# A nanobody against a DUF2249 protein

The nanobody covered a patch of helices, loops and a little strand on a DUF2249 domain-containing protein from Betaproteobacteria, where prolines and other nonpolar side chains lay among charged and polar ones. All structures and binding effects described here were computed, not measured in a laboratory.

Target sequence: MADTPVPRIIDARELAPPEPMELTLEALDTLPRGEELQLWLLREPFPLYNILKNNGFAHRVEYCDDGRFIVHIRHAGA

Starting nanobody: ELQLVESGGGLVQAGGSLTVSCAASGRTLSTYGSAWSRQAPGKERELVAGILTSGITYYADTVKGRFTISRDNAKNTLYLQMNSLKPEDTAMYYCAALKDDLYNEDEEDAYWGQGTQVTVSG

Predicted starting complex, target first:
Amino acid sequence: MADTPVPRIIDARELAPPEPMELTLEALDTLPRGEELQLWLLREPFPLYNILKNNGFAHRVEYCDDGRFIVHIRHAGA
Amino acid sequence: ELQLVESGGGLVQAGGSLTVSCAASGRTLSTYGSAWSRQAPGKERELVAGILTSGITYYADTVKGRFTISRDNAKNTLYLQMNSLKPEDTAMYYCAALKDDLYNEDEEDAYWGQGTQVTVSG
């Protein structure tokens, strides 16, 4: 039986620009439909939400008690 | 020191078109993600359009299909072509060079221009 896809995680909390955006876009280029990418940040990345929507991705934000903002990203309609 | 100067704003009739420009000096604009944001009186500043260093563009839902962002690297200038203008597009339009492509909410997130006023009547 096929396993549930393992989320790919990018912990960008201490990465300097432009790495967080570049790594995210690179990961999305190879992200299979039905799999999820997690992006870990210390602030809410509002520009990214428009980029995702405009390019066929859906997202959900998890607000963690430890201060993380986790953006869960997958192909839209998946 | 990066400096941004917007121009091209003005009064235009609903349904009309207008191009605003943002001339950069001191540093090369193409090394930054760039964006246009706008603020109408009594409203929060909102993202209008952006262009990543890679050239990927993105738009707020309210302007998608009507506005086009572009960058001319030889002139070190960012443009926003606005078509099919509506009264609700009336705002001060600001150019931004983003320090981090992920964030544009606070003054310290970008180098900001002083803005150019666009007023759409009718």
């Amino acid at each position: 039986m096929a396993d549930t896809p393992v989320p790919r995680i990018i912990d960008a909390r201490e990465l300097a620009p432009p790495e967080p955006m570049e790594l995210t876009l690179e990961a999305l280029d190879t992200l299979p439909r039905g799999e999820e990418l997690q992006l870990w940040l210390l602030r809410e990345p509002f520009p990214l939400y428009n980029i995702l929507k405009n390019n066929g991705f859906a997202h959900r934000v998890e607000y963690c008690d430890d201060g993380r903002f986790i953006v869960h990203i997958r192909h839209a309609g998946a | 020191e990066l400096q941004l100067v917007e121009s091209g704003g003005g009064l235009v009739q609903a349904g009309g078109s207008l191009t605003v420009s943002c001339a950069a000096s001191g540093r090369t604009l193409s090394t930054y993600g760039s964006a246009w944001s706008r603020q109408a009186p009594g409203k929060e500043r909102e993202l209008v359009a952006g262009i990543l260093t890679s050239g990927i563009t993105y738009y707020a839902d309210t302007v998608k299909g009507r506005f086009t962002i572009s960058r001319d690297n030889a002139k070190n200038t960012l443009y926003l072509q606005m078509n099919s203008l509506k009264p609700e597009d009336t705002a001060m339009y600001y150019c931004a060079a983003l320090k981090d492509d992920l964030y544009n909410e606070d003054e310290e997130d970008a180098y900001w221009g002083q803005g150019t006023q666009v007023t759409v009547s009718g």

Each round made one substitution in the best design so far and was judged against that design.

## Around the target's Met21

In the first round, glutamate in place of Asp101 in the binder's CDR3 was predicted to bind more tightly, and was kept. Both residues lay against the target's Met21; the extra methylene may have improved that fit while preserving the charge.

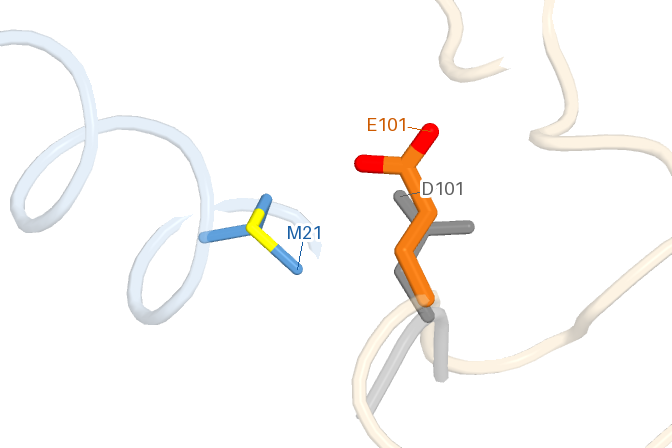
Glutamate (orange) in place of Asp101 (gray), with the target's Met21 in blue. Only one of the repeated predictions is pictured each time, with dashes for its possible hydrogen bonds; only those that persist from model to model count as bonds in the text.

Arginine in place of Thr53 in CDR2 brought a predicted gain and was also carried forward. Threonine had no steady partner, whereas arginine reached the target's Pro18 and formed a salt bridge with its Glu22. Length and positive charge probably both helped.

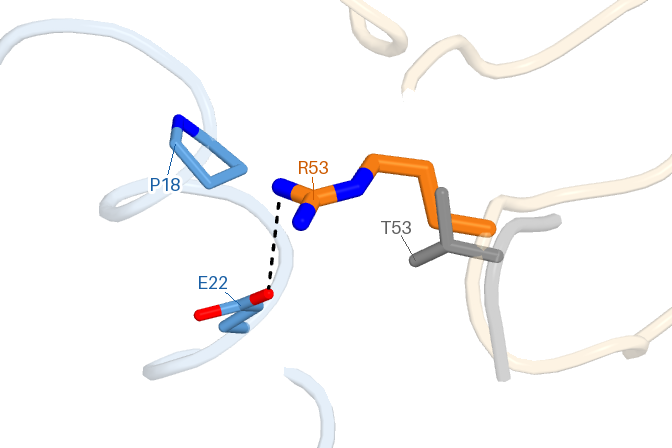
Arginine in place of Thr53, with the target's Pro18 and Glu22.

## The target's Arg43 and Leu25

With glutamate in place of Asp109 in CDR3, predicted binding was weaker. The salt bridge to the target's Arg43 survived, and the binder's Tyr103 gained a hydrogen bond to that arginine's backbone, but the binder's Tyr58 left the target's Asn50. These mixed changes offered no clear explanation.

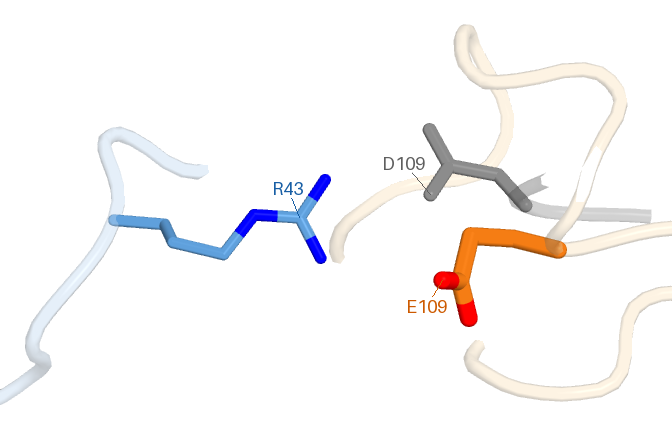
Glutamate in place of Asp109, beside the target's Arg43.

Arginine in place of Ile56 in CDR2 was predicted to diminish binding. It traded nonpolar contact with the target's Leu25 for a salt bridge to its Asp29, while the binder's Leu52 and Tyr58 lost the target's Ile51 and Asn50, respectively. The charge pair apparently could not repay the lost packing.

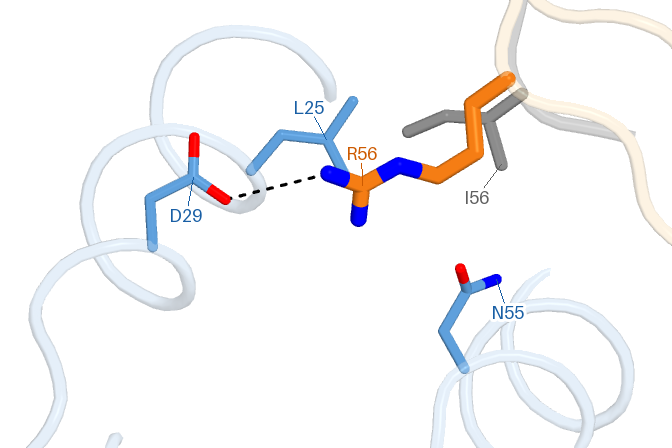
Arginine in place of Ile56, with the target's Leu25, Asp29 and Asn55.

Glutamate in place of Tyr103 in CDR3 produced a large predicted loss. Tyrosine had lain along the target's loop at Arg43, Glu44 and Pro45; glutamate held only Arg43. It formed a salt bridge there, as did the binder's Glu107, but the binder's Tyr58, Asn104 and Glu105 all lost contacts. The broad ring seemed worth more than added charge.

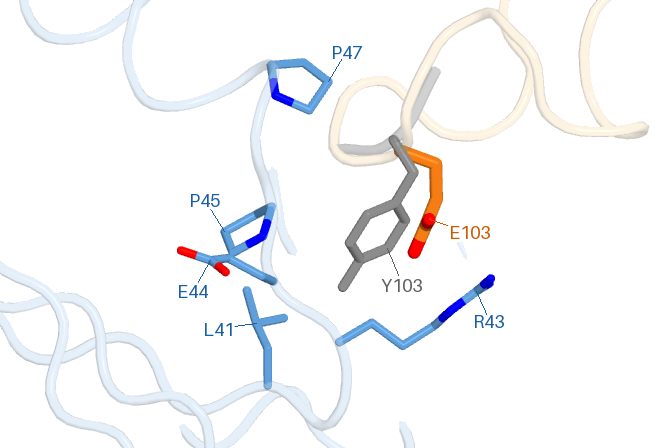
Glutamate in place of Tyr103, near the target's Arg43, Glu44 and Pro45.

Aspartate in place of Glu105 in CDR3 left predicted binding about the same and was not adopted. It stayed against the target's Phe46 and added a salt bridge to its Arg43, perhaps redundant because the binder's Asp106 and Asp109 already paired with that residue.

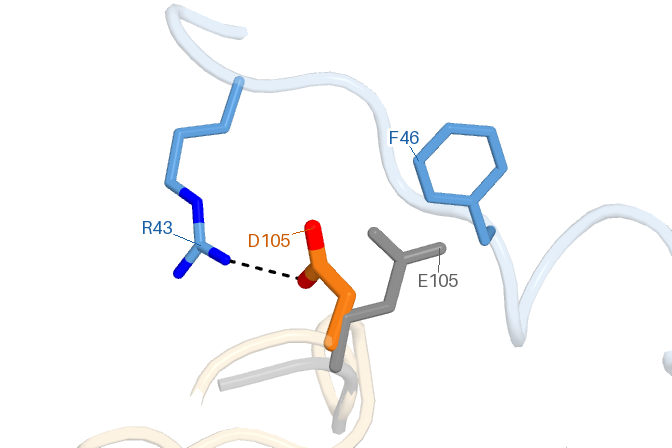
Aspartate in place of Glu105, with the target's Arg43 and Phe46.

## CDR3 against the target's Pro45

The design with histidine in place of Leu102 was predicted to bind far more weakly. Leucine had nestled among the target's Pro20, Met21, Leu41, Pro45 and Leu48. A polar ring plausibly suited this hydrophobic pocket poorly, although the variant could not be positioned reliably enough to read its contacts.

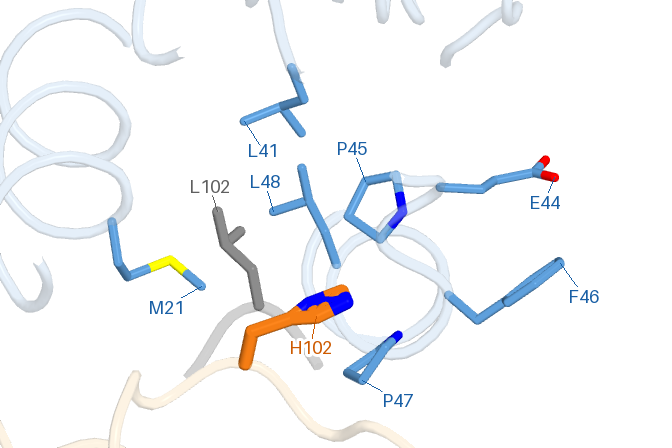
Histidine in place of Leu102, overlaid on the earlier design's pose near the target's Met21, Leu41, Pro45 and Leu48.

Threonine in place of Tyr103 made predicted binding much weaker. It hydrogen-bonded to the target's Arg43 and still touched that residue and Pro45, but no longer reached Glu44. As with glutamate, new polar interactions apparently could not replace the aromatic surface.

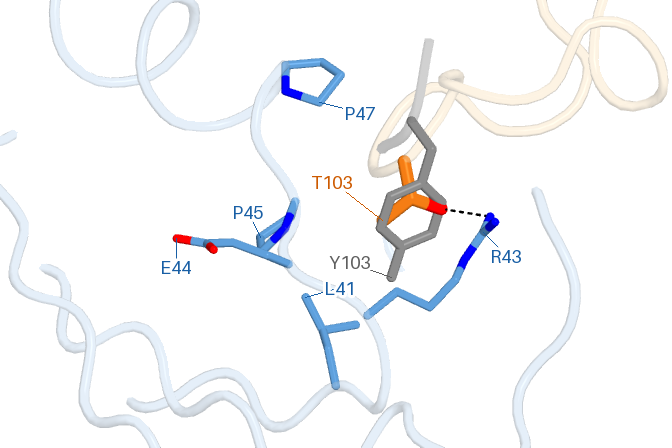
Threonine in place of Tyr103, near the target's Arg43, Glu44 and Pro45.

Isoleucine in place of Leu102 gave a large predicted loss. It touched the same target residues as leucine, so the contacts did not explain the result. Branching closer to the backbone may have fitted the pocket badly or strained CDR3.

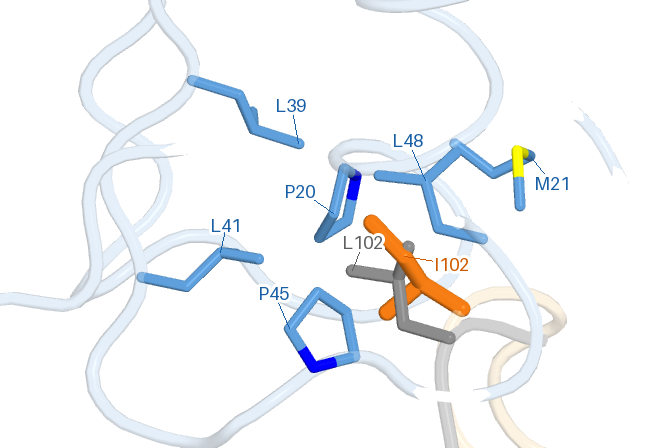
Isoleucine in place of Leu102, among the target's Pro20, Met21, Leu41, Pro45 and Leu48.

## The target's helix from Pro47 to Asn54

Arginine in place of Tyr58 in CDR2 was predicted to diminish binding greatly. Tyrosine had rested on the target's Asn50, Ile51 and Asn54; arginine kept only Ile51 and hydrogen-bonded to the backbone of Pro47. The binder also lost the backbone hydrogen bond from its Tyr59 to the target's Asn54, and the salt bridge from its Asp61 to the target's Lys53. Arginine seemed to have unsettled the whole segment.

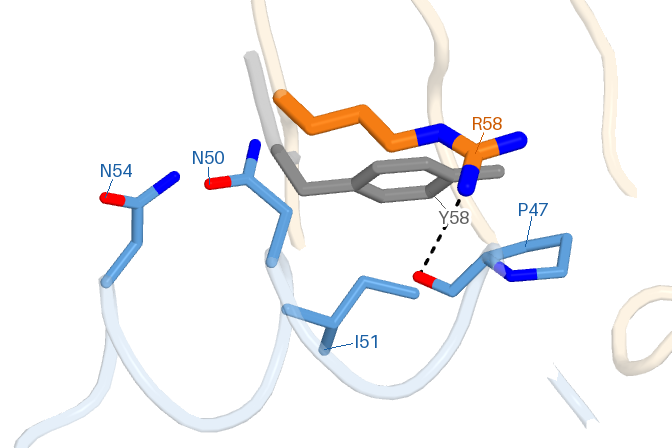
Arginine in place of Tyr58, with the target's Pro47, Asn50, Ile51 and Asn54.

Isoleucine in place of Asn104 in CDR3 was predicted to boost binding greatly, and this became the best design so far. Both residues sat against the target's Pro47, which the binder's framework Leu47 now touched too. A hydrocarbon side chain probably matched the nonpolar proline ring better than an amide did.

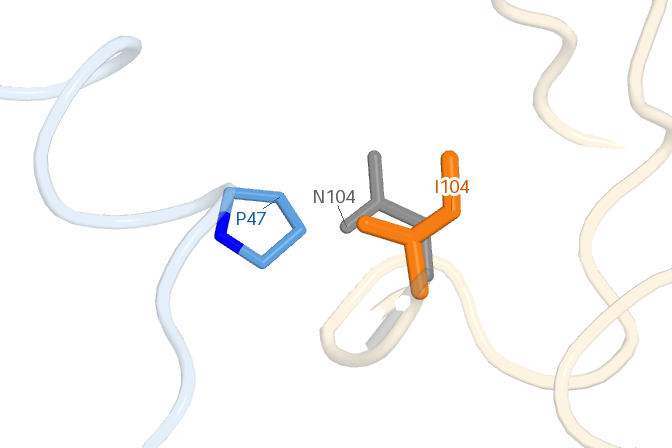
Isoleucine in place of Asn104, beside the target's Pro47.

Glycine in place of Tyr58 made little difference to predicted binding, and tyrosine stayed. Packing against the target's Pro47, Asn50, Ile51 and Asn54 largely vanished, but the binder's Thr57 gained a backbone hydrogen bond to the target's Asn55, and the binder's Leu102 regained the target's Pro20. These may have compensated. With the ring dispensable, at least alongside Ile104, the earlier loss probably reflected what arginine introduced.

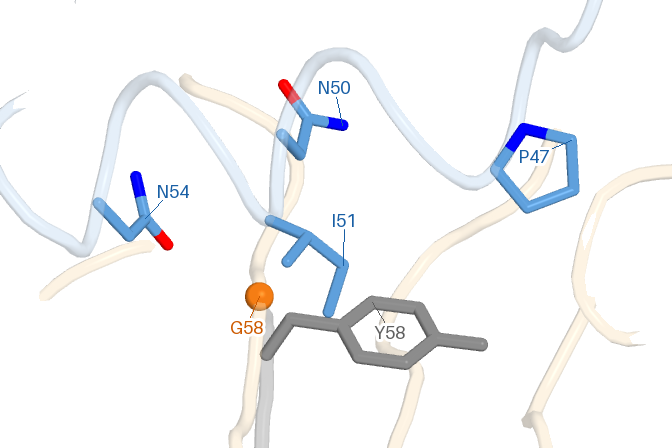
Glycine in place of Tyr58, with the target's Pro47, Asn50, Ile51 and Asn54.

## The target's helix at Met21 and Leu25

Predicted binding held about level with asparagine in place of Ser54 in CDR2, and serine was retained. Both small polar residues only grazed the target's Leu25, so presumably little was at stake.

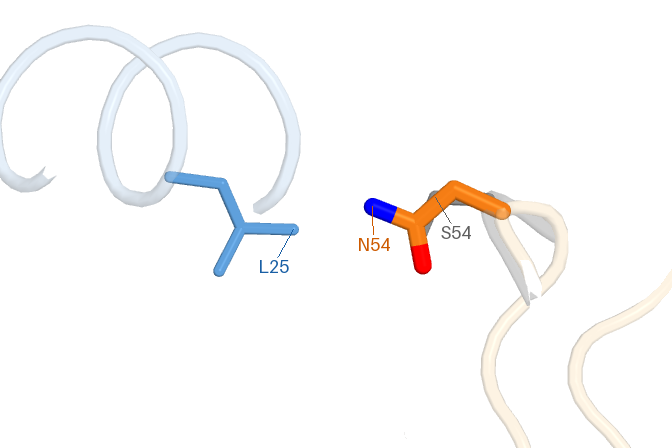
Asparagine in place of Ser54, near the target's Leu25.

With isoleucine in place of Glu101, the nanobody was predicted to bind far more weakly. Glutamate had leaned on the target's Met21, but the variant gave no trustworthy arrangement to compare. Since aspartate had also been accommodated, this position may have needed negative charge, or no branching next to the backbone.

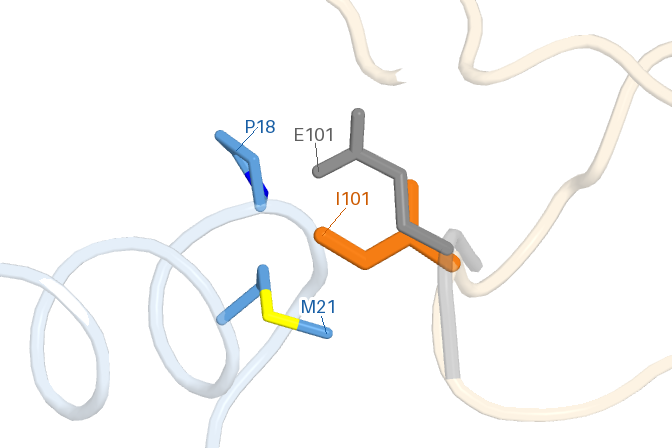
Isoleucine in place of Glu101, with the target's Pro18 and Met21.

## Beside the target's Asn55 and Phe46

Valine in place of Thr57 in CDR2 was predicted to be roughly neutral and was not kept. These similarly shaped residues both just brushed the target's Asn55, suggesting that the hydroxyl contributed little.

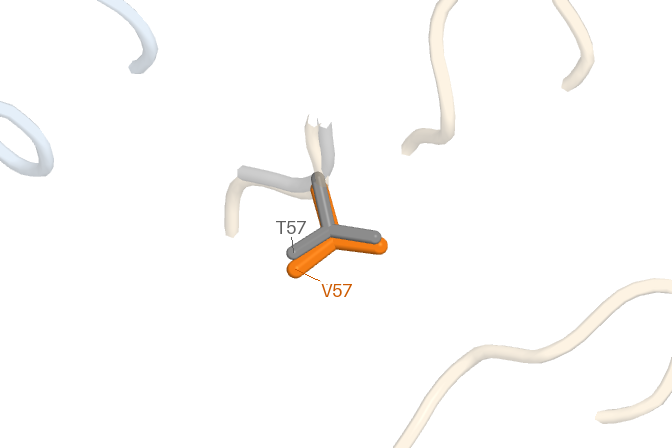
Valine in place of Thr57, with no target residue near enough to draw.

Aspartate in place of Glu105, now tried alongside Ile104, again left predicted binding essentially unchanged, so glutamate remained. This time it gave up contact with the target's Phe46 for the salt bridge to its Arg43, apparently an even exchange.

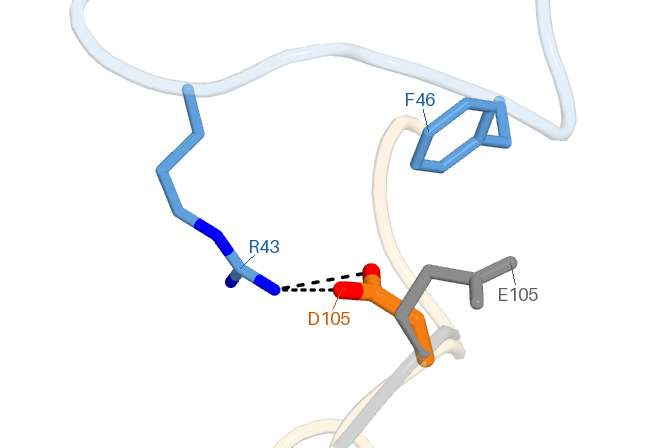
Aspartate in place of Glu105, near the target's Arg43 and Phe46.

## The pocket between the target's Met21 and Leu48

Tryptophan in place of Leu102 caused a large predicted loss. Within the target, it kept Met21, Pro45 and Leu48 and added Pro20, Thr24 and Leu39, but lost Leu41. The binder's Ile56 also came off the target's Leu25, so the bulky ring may have wedged the surfaces apart despite touching more residues.

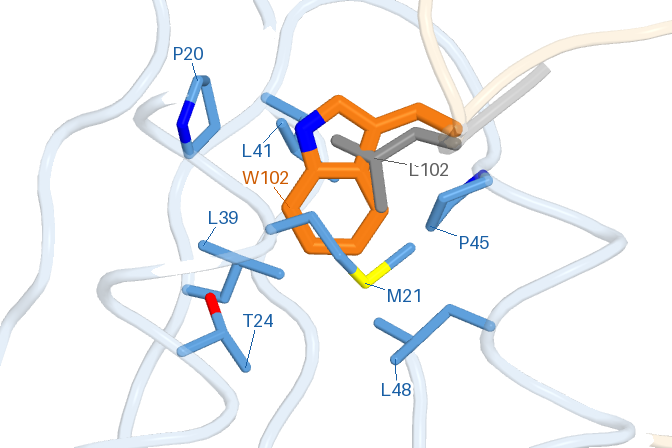
Tryptophan in place of Leu102, among target residues including Met21, Thr24, Leu39, Leu41 and Leu48.

## The whole interface

The best design overall carried arginine in place of Thr53, glutamate in place of Asp101 and isoleucine in place of Asn104. It was predicted to bind far more tightly than the start, with a confidently modelled interface.

Final nanobody: ELQLVESGGGLVQAGGSLTVSCAASGRTLSTYGSAWSRQAPGKERELVAGILRSGITYYADTVKGRFTISRDNAKNTLYLQMNSLKPEDTAMYYCAALKDELYIEDEEDAYWGQGTQVTVSG

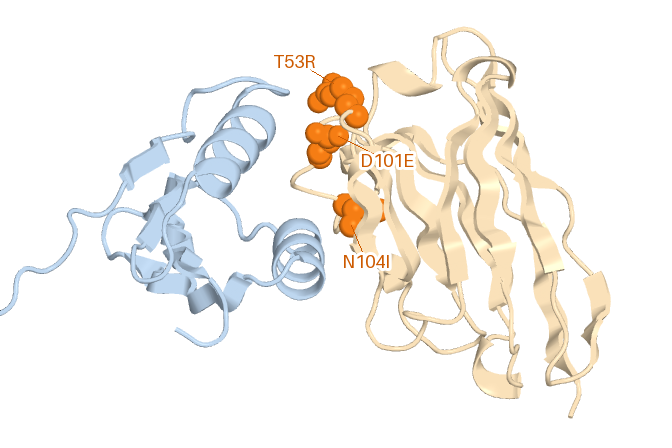
The final complex, with the target pale blue, the binder pale orange and the substituted side chains as orange spheres.

The predictions favored an interface built on the binder's CDR3: glutamate at 101 against the target's Met21, leucine at 102 in the hydrophobic pocket, tyrosine at 103 along the target's Arg43 loop, and nonpolar isoleucine at 104 on its Pro47. At binder position 109, aspartate was preferred to the longer glutamate.

In CDR2 they favored isoleucine at 56 against the target's Leu25, and arginine at 53 reaching its Pro18, although the salt bridge to Glu22 was absent from the final model. Binder positions 54, 57 and 105 tolerated the modest changes tried, and 58 tolerated glycine.

They argued against changing the size, shape or polarity of the binder's Leu102, swapping its Tyr103 for a smaller polar residue, or placing isoleucine at 101 or arginine at 56 or 58. New salt bridges and hydrogen bonds brought no predicted gain when they came at the cost of existing packing.